The target was an S24 family peptidase from Neisseria lisongii, or possibly one domain of it. Its site combined strands, loops and a little helix, and the binder, a nanobody, met it mainly through CDR3. Every structure and every effect on binding described here was predicted by computation, not measured.

The target sequence was: MKQAVFSTPALPVADFCGVSLHTYTLESDCMLPTFHVGDTVGLRPCGGFIGEGVYLLQSLDTGAILLRRVCLSLKGLRLVCDNPIYRDIDLRTEELYRHFRFIGKTALQCRFFEQVEAVQ

The nanobody began as: DVQLVESGGGLVHPGGSLRLSCAASGRTVSRYNMGWFRQAPGKDREFVAAISSNGGSTYYADSVQGRFTISRDNDKNSVYLQMNSLKPEDTAVYYCAAENDDDIIPLREAYLYWGRGTQVTVSS

Modelled complex:
Amino acid sequence: MKQAVFSTPALPVADFCGVSLHTYTLESDCMLPTFHVGDTVGLRPCGGFIGEGVYLLQSLDTGAILLRRVCLSLKGLRLVCDNPIYRDIDLRTEELYRHFRFIGKTALQCRFFEQVEAVQ
Amino acid sequence: DVQLVESGGGLVHPGGSLRLSCAASGRTVSRYNMGWFRQAPGKDREFVAAISSNGGSTYYADSVQGRFTISRDNDKNSVYLQMNSLKPEDTAVYYCAAENDDDIIPLREAYLYWGRGTQVTVSS
């Protein structure tokens, strides 16, 4: 049985008032209205669930990078899209770890009020 | 709501081929990732194959890789599963399903809409 192995993604790092965080820019509307396409989140690295909140995850089946709210549920843990047109995924905790890698928990969110271009 | 109707199942000898079709109605499926799952008697429904909404990505369970091909025709609001080199282990009820996530998530928990299934039997 052959399975694709996905490396942990190399995320950009940015400095926020003396704190260096890995960053991710959201490309999906799945977390509306909380996060908008183009928002950048700063991430506290984690290897697993460390309390309810929004996490960056990687699918171990496809390699896809997902931003999801992770909540406790009666079954174990629930992956929640804040946008209600998307379906939640509710799994036993052990099963969730078989399918998803935790990359980090969101620590901050950035959104430009105006378009800002890099100085050349 | 999306209604999904599978067809093309039947009885086939080992090494044979079948083509399953999934016709959608009620709403166009062009926005949805589409998948096939299967369930053998006494077992859980398992992932078989998926195709992204724009048709650009496909994903297959290891057990069918190289033998099965998923495709879609958005003009006909339909999804297909070409099954070649069929084995007795492929015997199951095959279900068409739809999810609206941005990326394929090959878990049954991610799928919103399901067909009633079509029986495939591979037997000498």

Numbering ran sequentially along each chain, not by an antibody scheme. Edits were always to the nanobody, in CDR3 unless noted, and each candidate was compared with the parent sequence, the best design up to that point.

We began with aspartate 102 to tyrosine and isoleucine 104 to threonine. Asp102 had hydrogen-bonded to the target's Ser28 and Tyr86, near the like-charged Asp29, while Ile104 grazed Thr62. The pair was predicted to be severely damaging. No reliable bound structure emerged, so neither edit could be singled out.

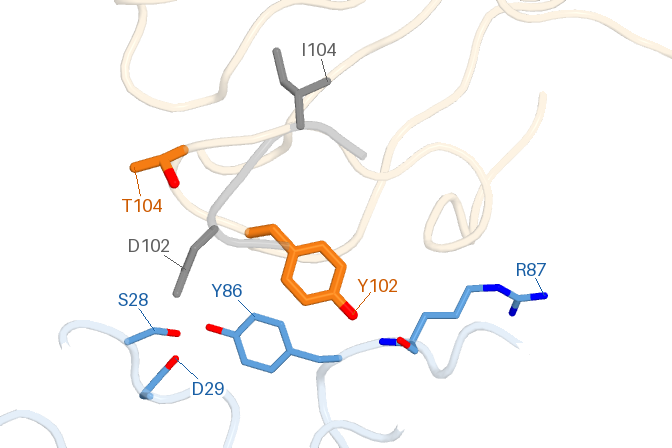
Aspartate 102 to tyrosine and isoleucine 104 to threonine, overlaid on the parent's pose near Ser28, Asp29 and Tyr86, with old side chains gray, new ones orange and target residues blue. Throughout, dashed lines are the polar contacts of just the one model drawn; the text counts only contacts that most of the models share.

Next came alanine 110 to isoleucine, where the alanine rested against the target's Ile89. This was predicted to be very damaging, and the placement of the nanobody became uncertain. Perhaps there was no room for a branched side chain.

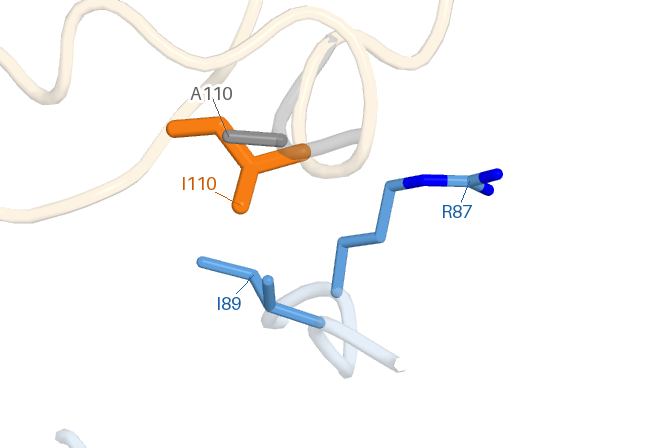
Alanine 110 to isoleucine, overlaid on the parent's pose beside Arg87 and Ile89.

Another candidate combined aspartate 101 to glutamine with glutamate 109 to phenylalanine. Asp101 had formed a salt bridge with the target's Arg68, and Glu109 lay against Leu91, its backbone hydrogen-bonded to Arg87. Together they were predicted to be strongly advantageous, and this became the parent sequence. Gln101 hydrogen-bonded to Arg68 and the Arg87 backbone and touched Ile89, while Phe109 met Leu91. The nanobody's Asp102 now paired with Arg68, clear of Asp29, and its Asn100 gained a backbone bond to Arg87. Shedding two negative charges may have let the loop settle, though the credit could not be divided.

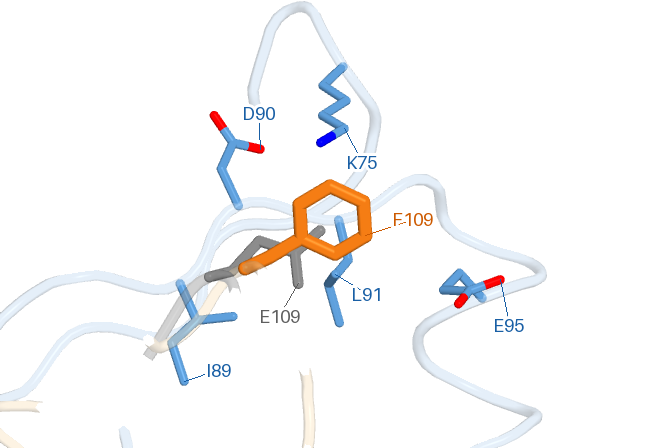
Glutamate 109 to phenylalanine, with Ile89, Leu91 and Glu95.

We then tried aspartate 102 to glutamate with leucine 112 to alanine. Asp102 touched the target's Ser28, Cys30, Tyr86 and Arg68, and Leu112 leaned on Arg87. The prediction was heavily damaging. Ala112 still reached Arg87, and Glu102 kept the salt bridge but lost the hydrogen bond to Ser28, possibly because it was too long.

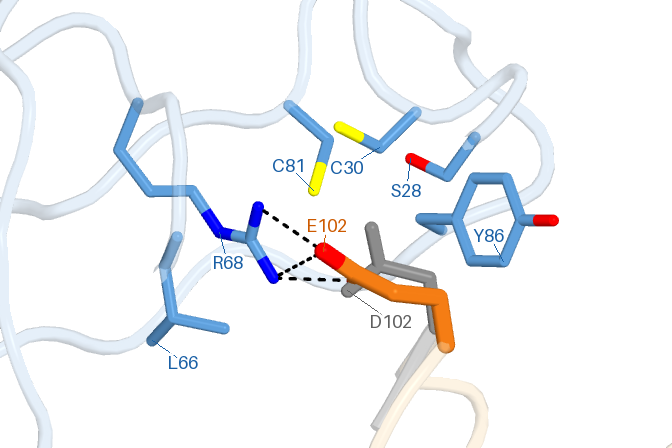
Aspartate 102 to glutamate, among Ser28, Cys30, Arg68 and Tyr86.

Leucine 107 to proline replaced a side chain lying against the target's His99 and Phe100. It was predicted to be severely damaging, and the complex could not be modelled with confidence. Proline restricts the backbone, and a second one directly after the nanobody's Pro106 may have distorted the loop.

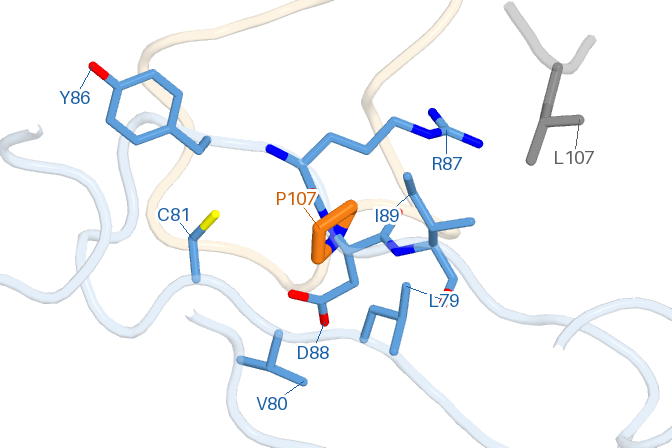
Leucine 107 to proline, overlaid on the parent's pose, with Tyr86, Arg87 and Ile89.

Aspartate 103 to valine concerned a residue that only brushed the target's Ala64 and Leu66. The edit was predicted to be advantageous and joined the parent sequence. Val103 settled against Leu66, so a nonpolar side chain probably suited this hydrophobic strand better than a carboxylate did.

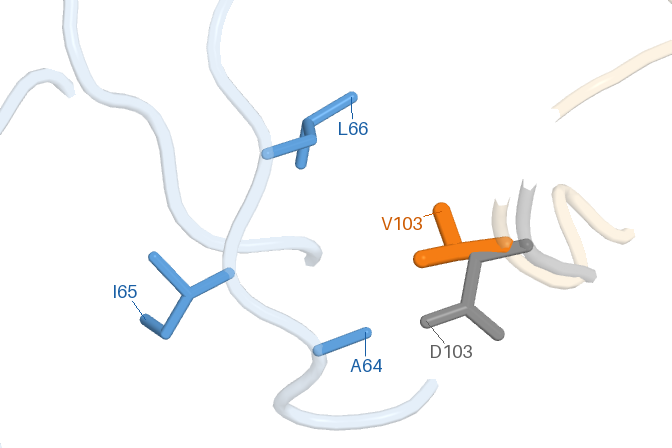
Aspartate 103 to valine, beside Ala64, Ile65 and Leu66.

Leucine 107 to threonine came with leucine 112 to aspartate. The first leucine contacted the target's His99 and Phe100, the second Arg87. This candidate was predicted to be tolerated, with no clear gain, and was not kept. Thr107 hardly reached His99, while Asp112 formed a salt bridge with Arg87. A loss may have offset a gain, or neither mattered much.

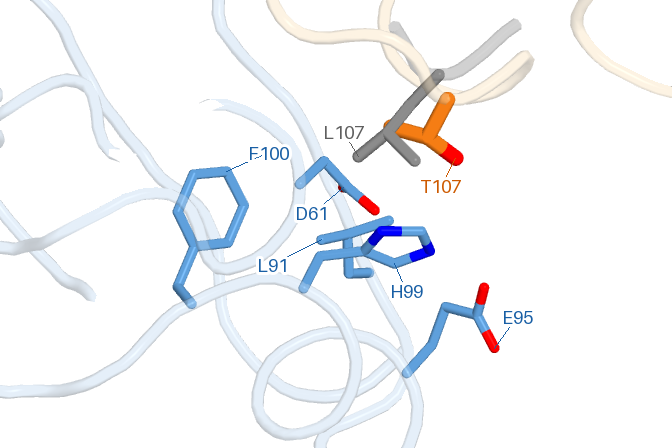
Leucine 107 to threonine, near His99 and Phe100.

Aspartate 102 to serine altered the residue that bonded to the target's Ser28 and Arg68. The predicted effect was damaging. Ser102 still touched Cys30 and Tyr86, but it lost Ser28 and offered Arg68 only a hydrogen bond, while the nanobody's Gln101 lost its own bond to that arginine. The carboxylate apparently organized this polar network.

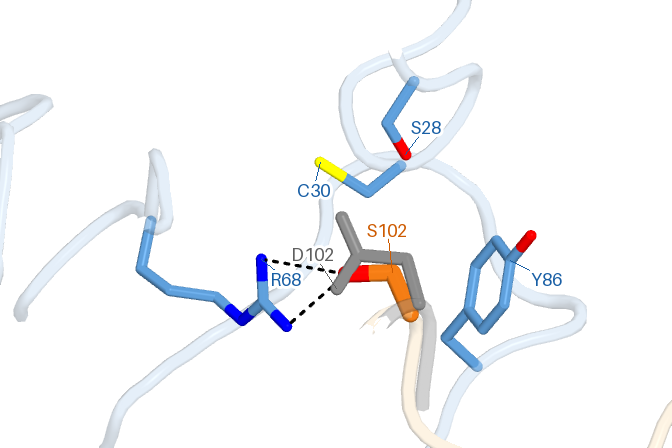
Aspartate 102 to serine, with Ser28, Cys30, Arg68 and Tyr86.

Tyrosine 59 to phenylalanine, in CDR2, was paired with valine 103 to isoleucine. Tyr59 lay against the target's Asp61 and Thr62, hydrogen-bonding to the Asp61 backbone, and Val103 touched Leu66. Both together were predicted to be tolerated, and the parent sequence stayed. Phe59 kept only Thr62, and Ile103 still met Leu66. The tyrosine's hydrogen bond seemed dispensable, unless the isoleucine compensated.

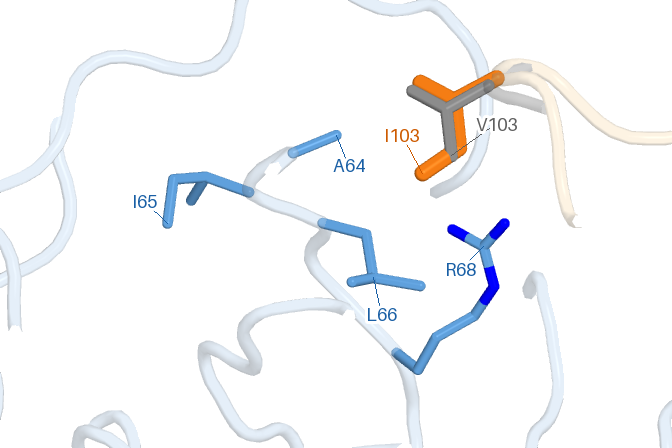
Valine 103 to isoleucine, beside Ala64 and Leu66.

With asparagine 100 to leucine, we changed a residue that touched the target's Tyr86 and hydrogen-bonded to the backbones of Ile85 and Arg87. The edit was predicted to be tolerated but was not adopted. Leu100 gave up Ile85 and Tyr86, leaned on Arg87 and kept the bond between the backbones, which may have mattered more than the side chain.

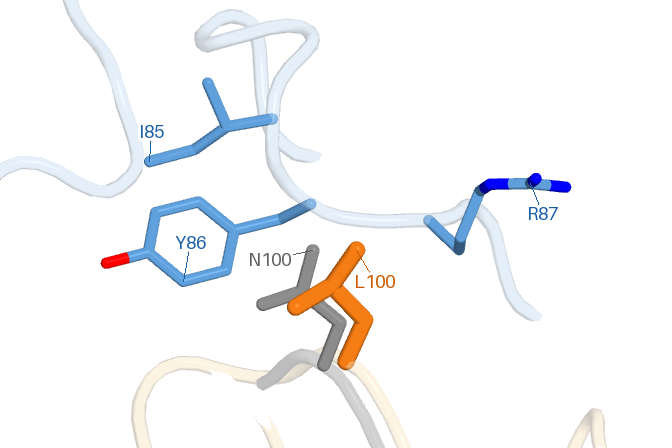
Asparagine 100 to leucine, with Ile85, Tyr86 and Arg87.

Isoleucine 105 to threonine and alanine 110 to serine involved two residues that both rested on the target's Ile89. The combination was predicted to be damaging. Each new side chain only skimmed Ile89, suggesting that hydroxyl groups were a poor substitute for nonpolar cover there.

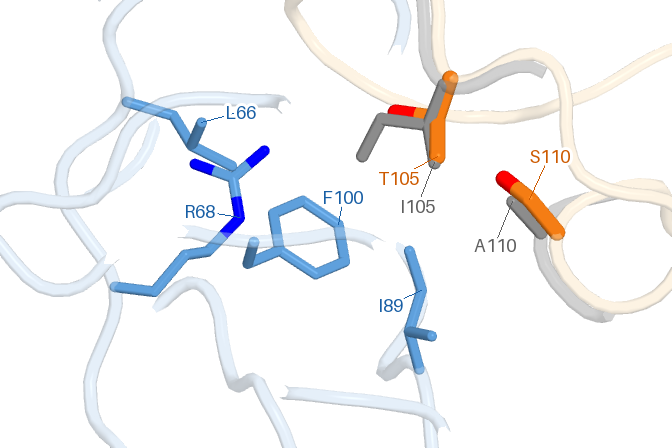
Isoleucine 105 to threonine and alanine 110 to serine, near Ile89 and Phe100.

Leucine 112 to alanine was then tried alone, at the contact with the target's Arg87. It was predicted to be tolerated, leaving the parent sequence in place. Ala112 still touched the arginine. This pointed to Glu102 as the likely cause of the earlier paired loss, although the parent had since gained Val103.

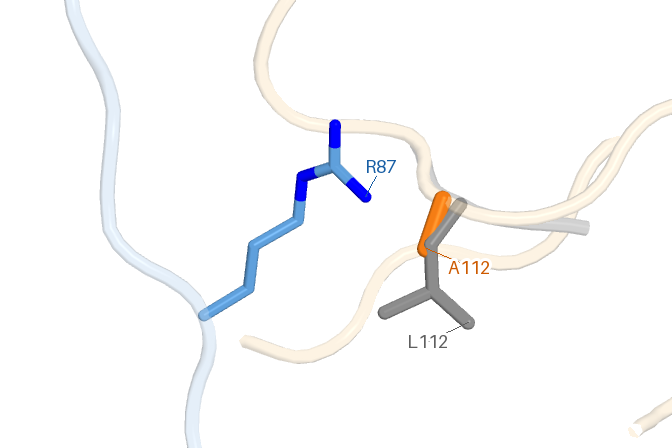
Leucine 112 to alanine, beside Arg87.

Aspartate 102 to glutamine accompanied isoleucine 105 to glutamine. Asp102 engaged the target's Ser28 and Arg68, and Ile105 covered Ile89. The result was predicted to be very damaging, with no dependable model of the complex. Losing the charge, putting an amide on a hydrophobic patch, or both could have been responsible.

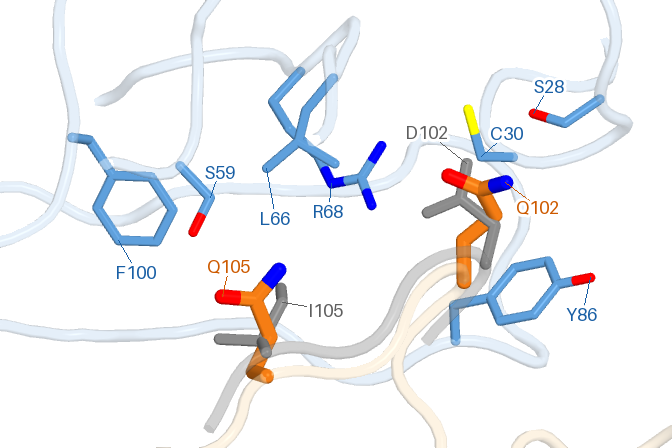
Aspartate 102 to glutamine and isoleucine 105 to glutamine, with Ser28, Arg68, Tyr86 and Phe100.

Proline 106 to tyrosine changed a residue nestled against the target's Asp61 and Thr62. This was predicted to be strongly damaging. Tyr106 kept both contacts and added Met1, but the nanobody's Tyr59 lost Asp61 and its Asn100 lost Tyr86. The larger ring, or the loss of proline's rigidity, may have displaced the loops.

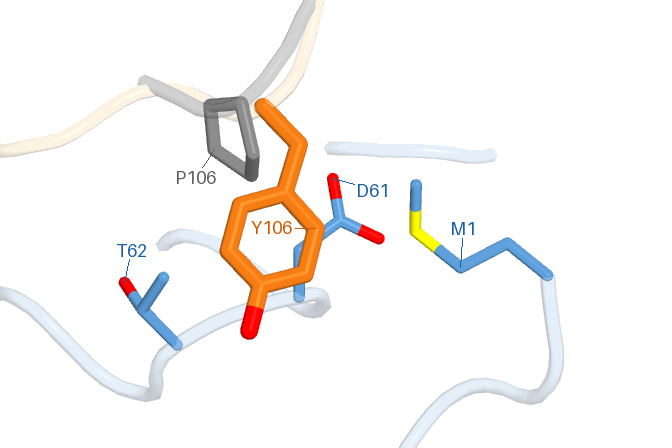
Proline 106 to tyrosine, with Met1, Asp61 and Thr62.

Glutamine 101 to tryptophan replaced the residue that touched the target's Ile89 and hydrogen-bonded to Arg68 and the Arg87 backbone. The prediction was severely damaging. Trp101 added contacts with Leu66, Leu79 and Phe100, yet lost the hydrogen bond to Arg68, and again the nanobody's Tyr59 left Asp61. Its bulk probably shifted the binder, so more contact did not mean a better fit.

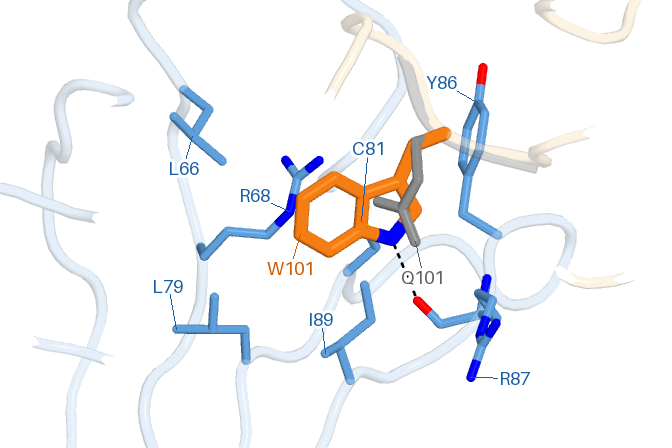
Glutamine 101 to tryptophan, among Leu66, Arg68, Leu79 and Ile89.

The best design carried aspartate 101 to glutamine, aspartate 103 to valine and glutamate 109 to phenylalanine. It was predicted to be strongly advantageous relative to the start, with a confidently modelled interface.

Its sequence was: DVQLVESGGGLVHPGGSLRLSCAASGRTVSRYNMGWFRQAPGKDREFVAAISSNGGSTYYADSVQGRFTISRDNDKNSVYLQMNSLKPEDTAVYYCAAENQDVIIPLRFAYLYWGRGTQVTVSS

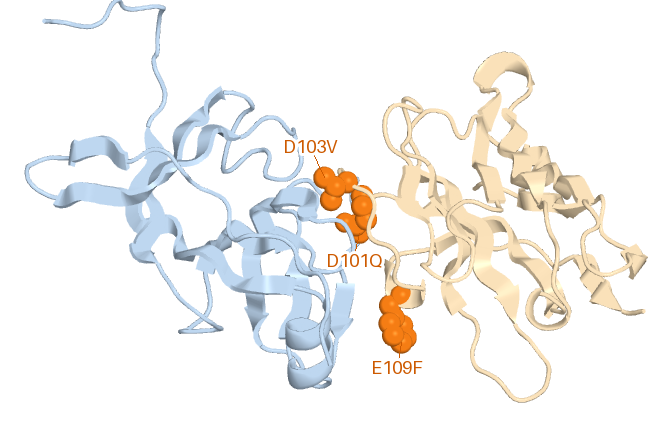
The final complex, with the target pale blue, the nanobody pale orange and the edited side chains as orange spheres.

Taken together, the predictions favored a polar center surrounded by close nonpolar packing. At the center, the nanobody's Gln101 and Asp102 engaged the target's Arg68, Ser28 and Arg87 backbone, and every candidate that replaced that short, charged aspartate fared worse. Around them, the models preferred valine or isoleucine at 103 against Leu66, Ile105 and a small Ala110 against Ile89, and Pro106 against Asp61 and Thr62. Phe109 suited Leu91, although it was never tested alone. Binder positions 59, 100 and 112 looked more forgiving, as did 107 with threonine. The things to avoid were large aromatics at 101 or 106, proline at 107, bulk at 110, a carboxylate at 103, and polar replacements for the pair covering Ile89.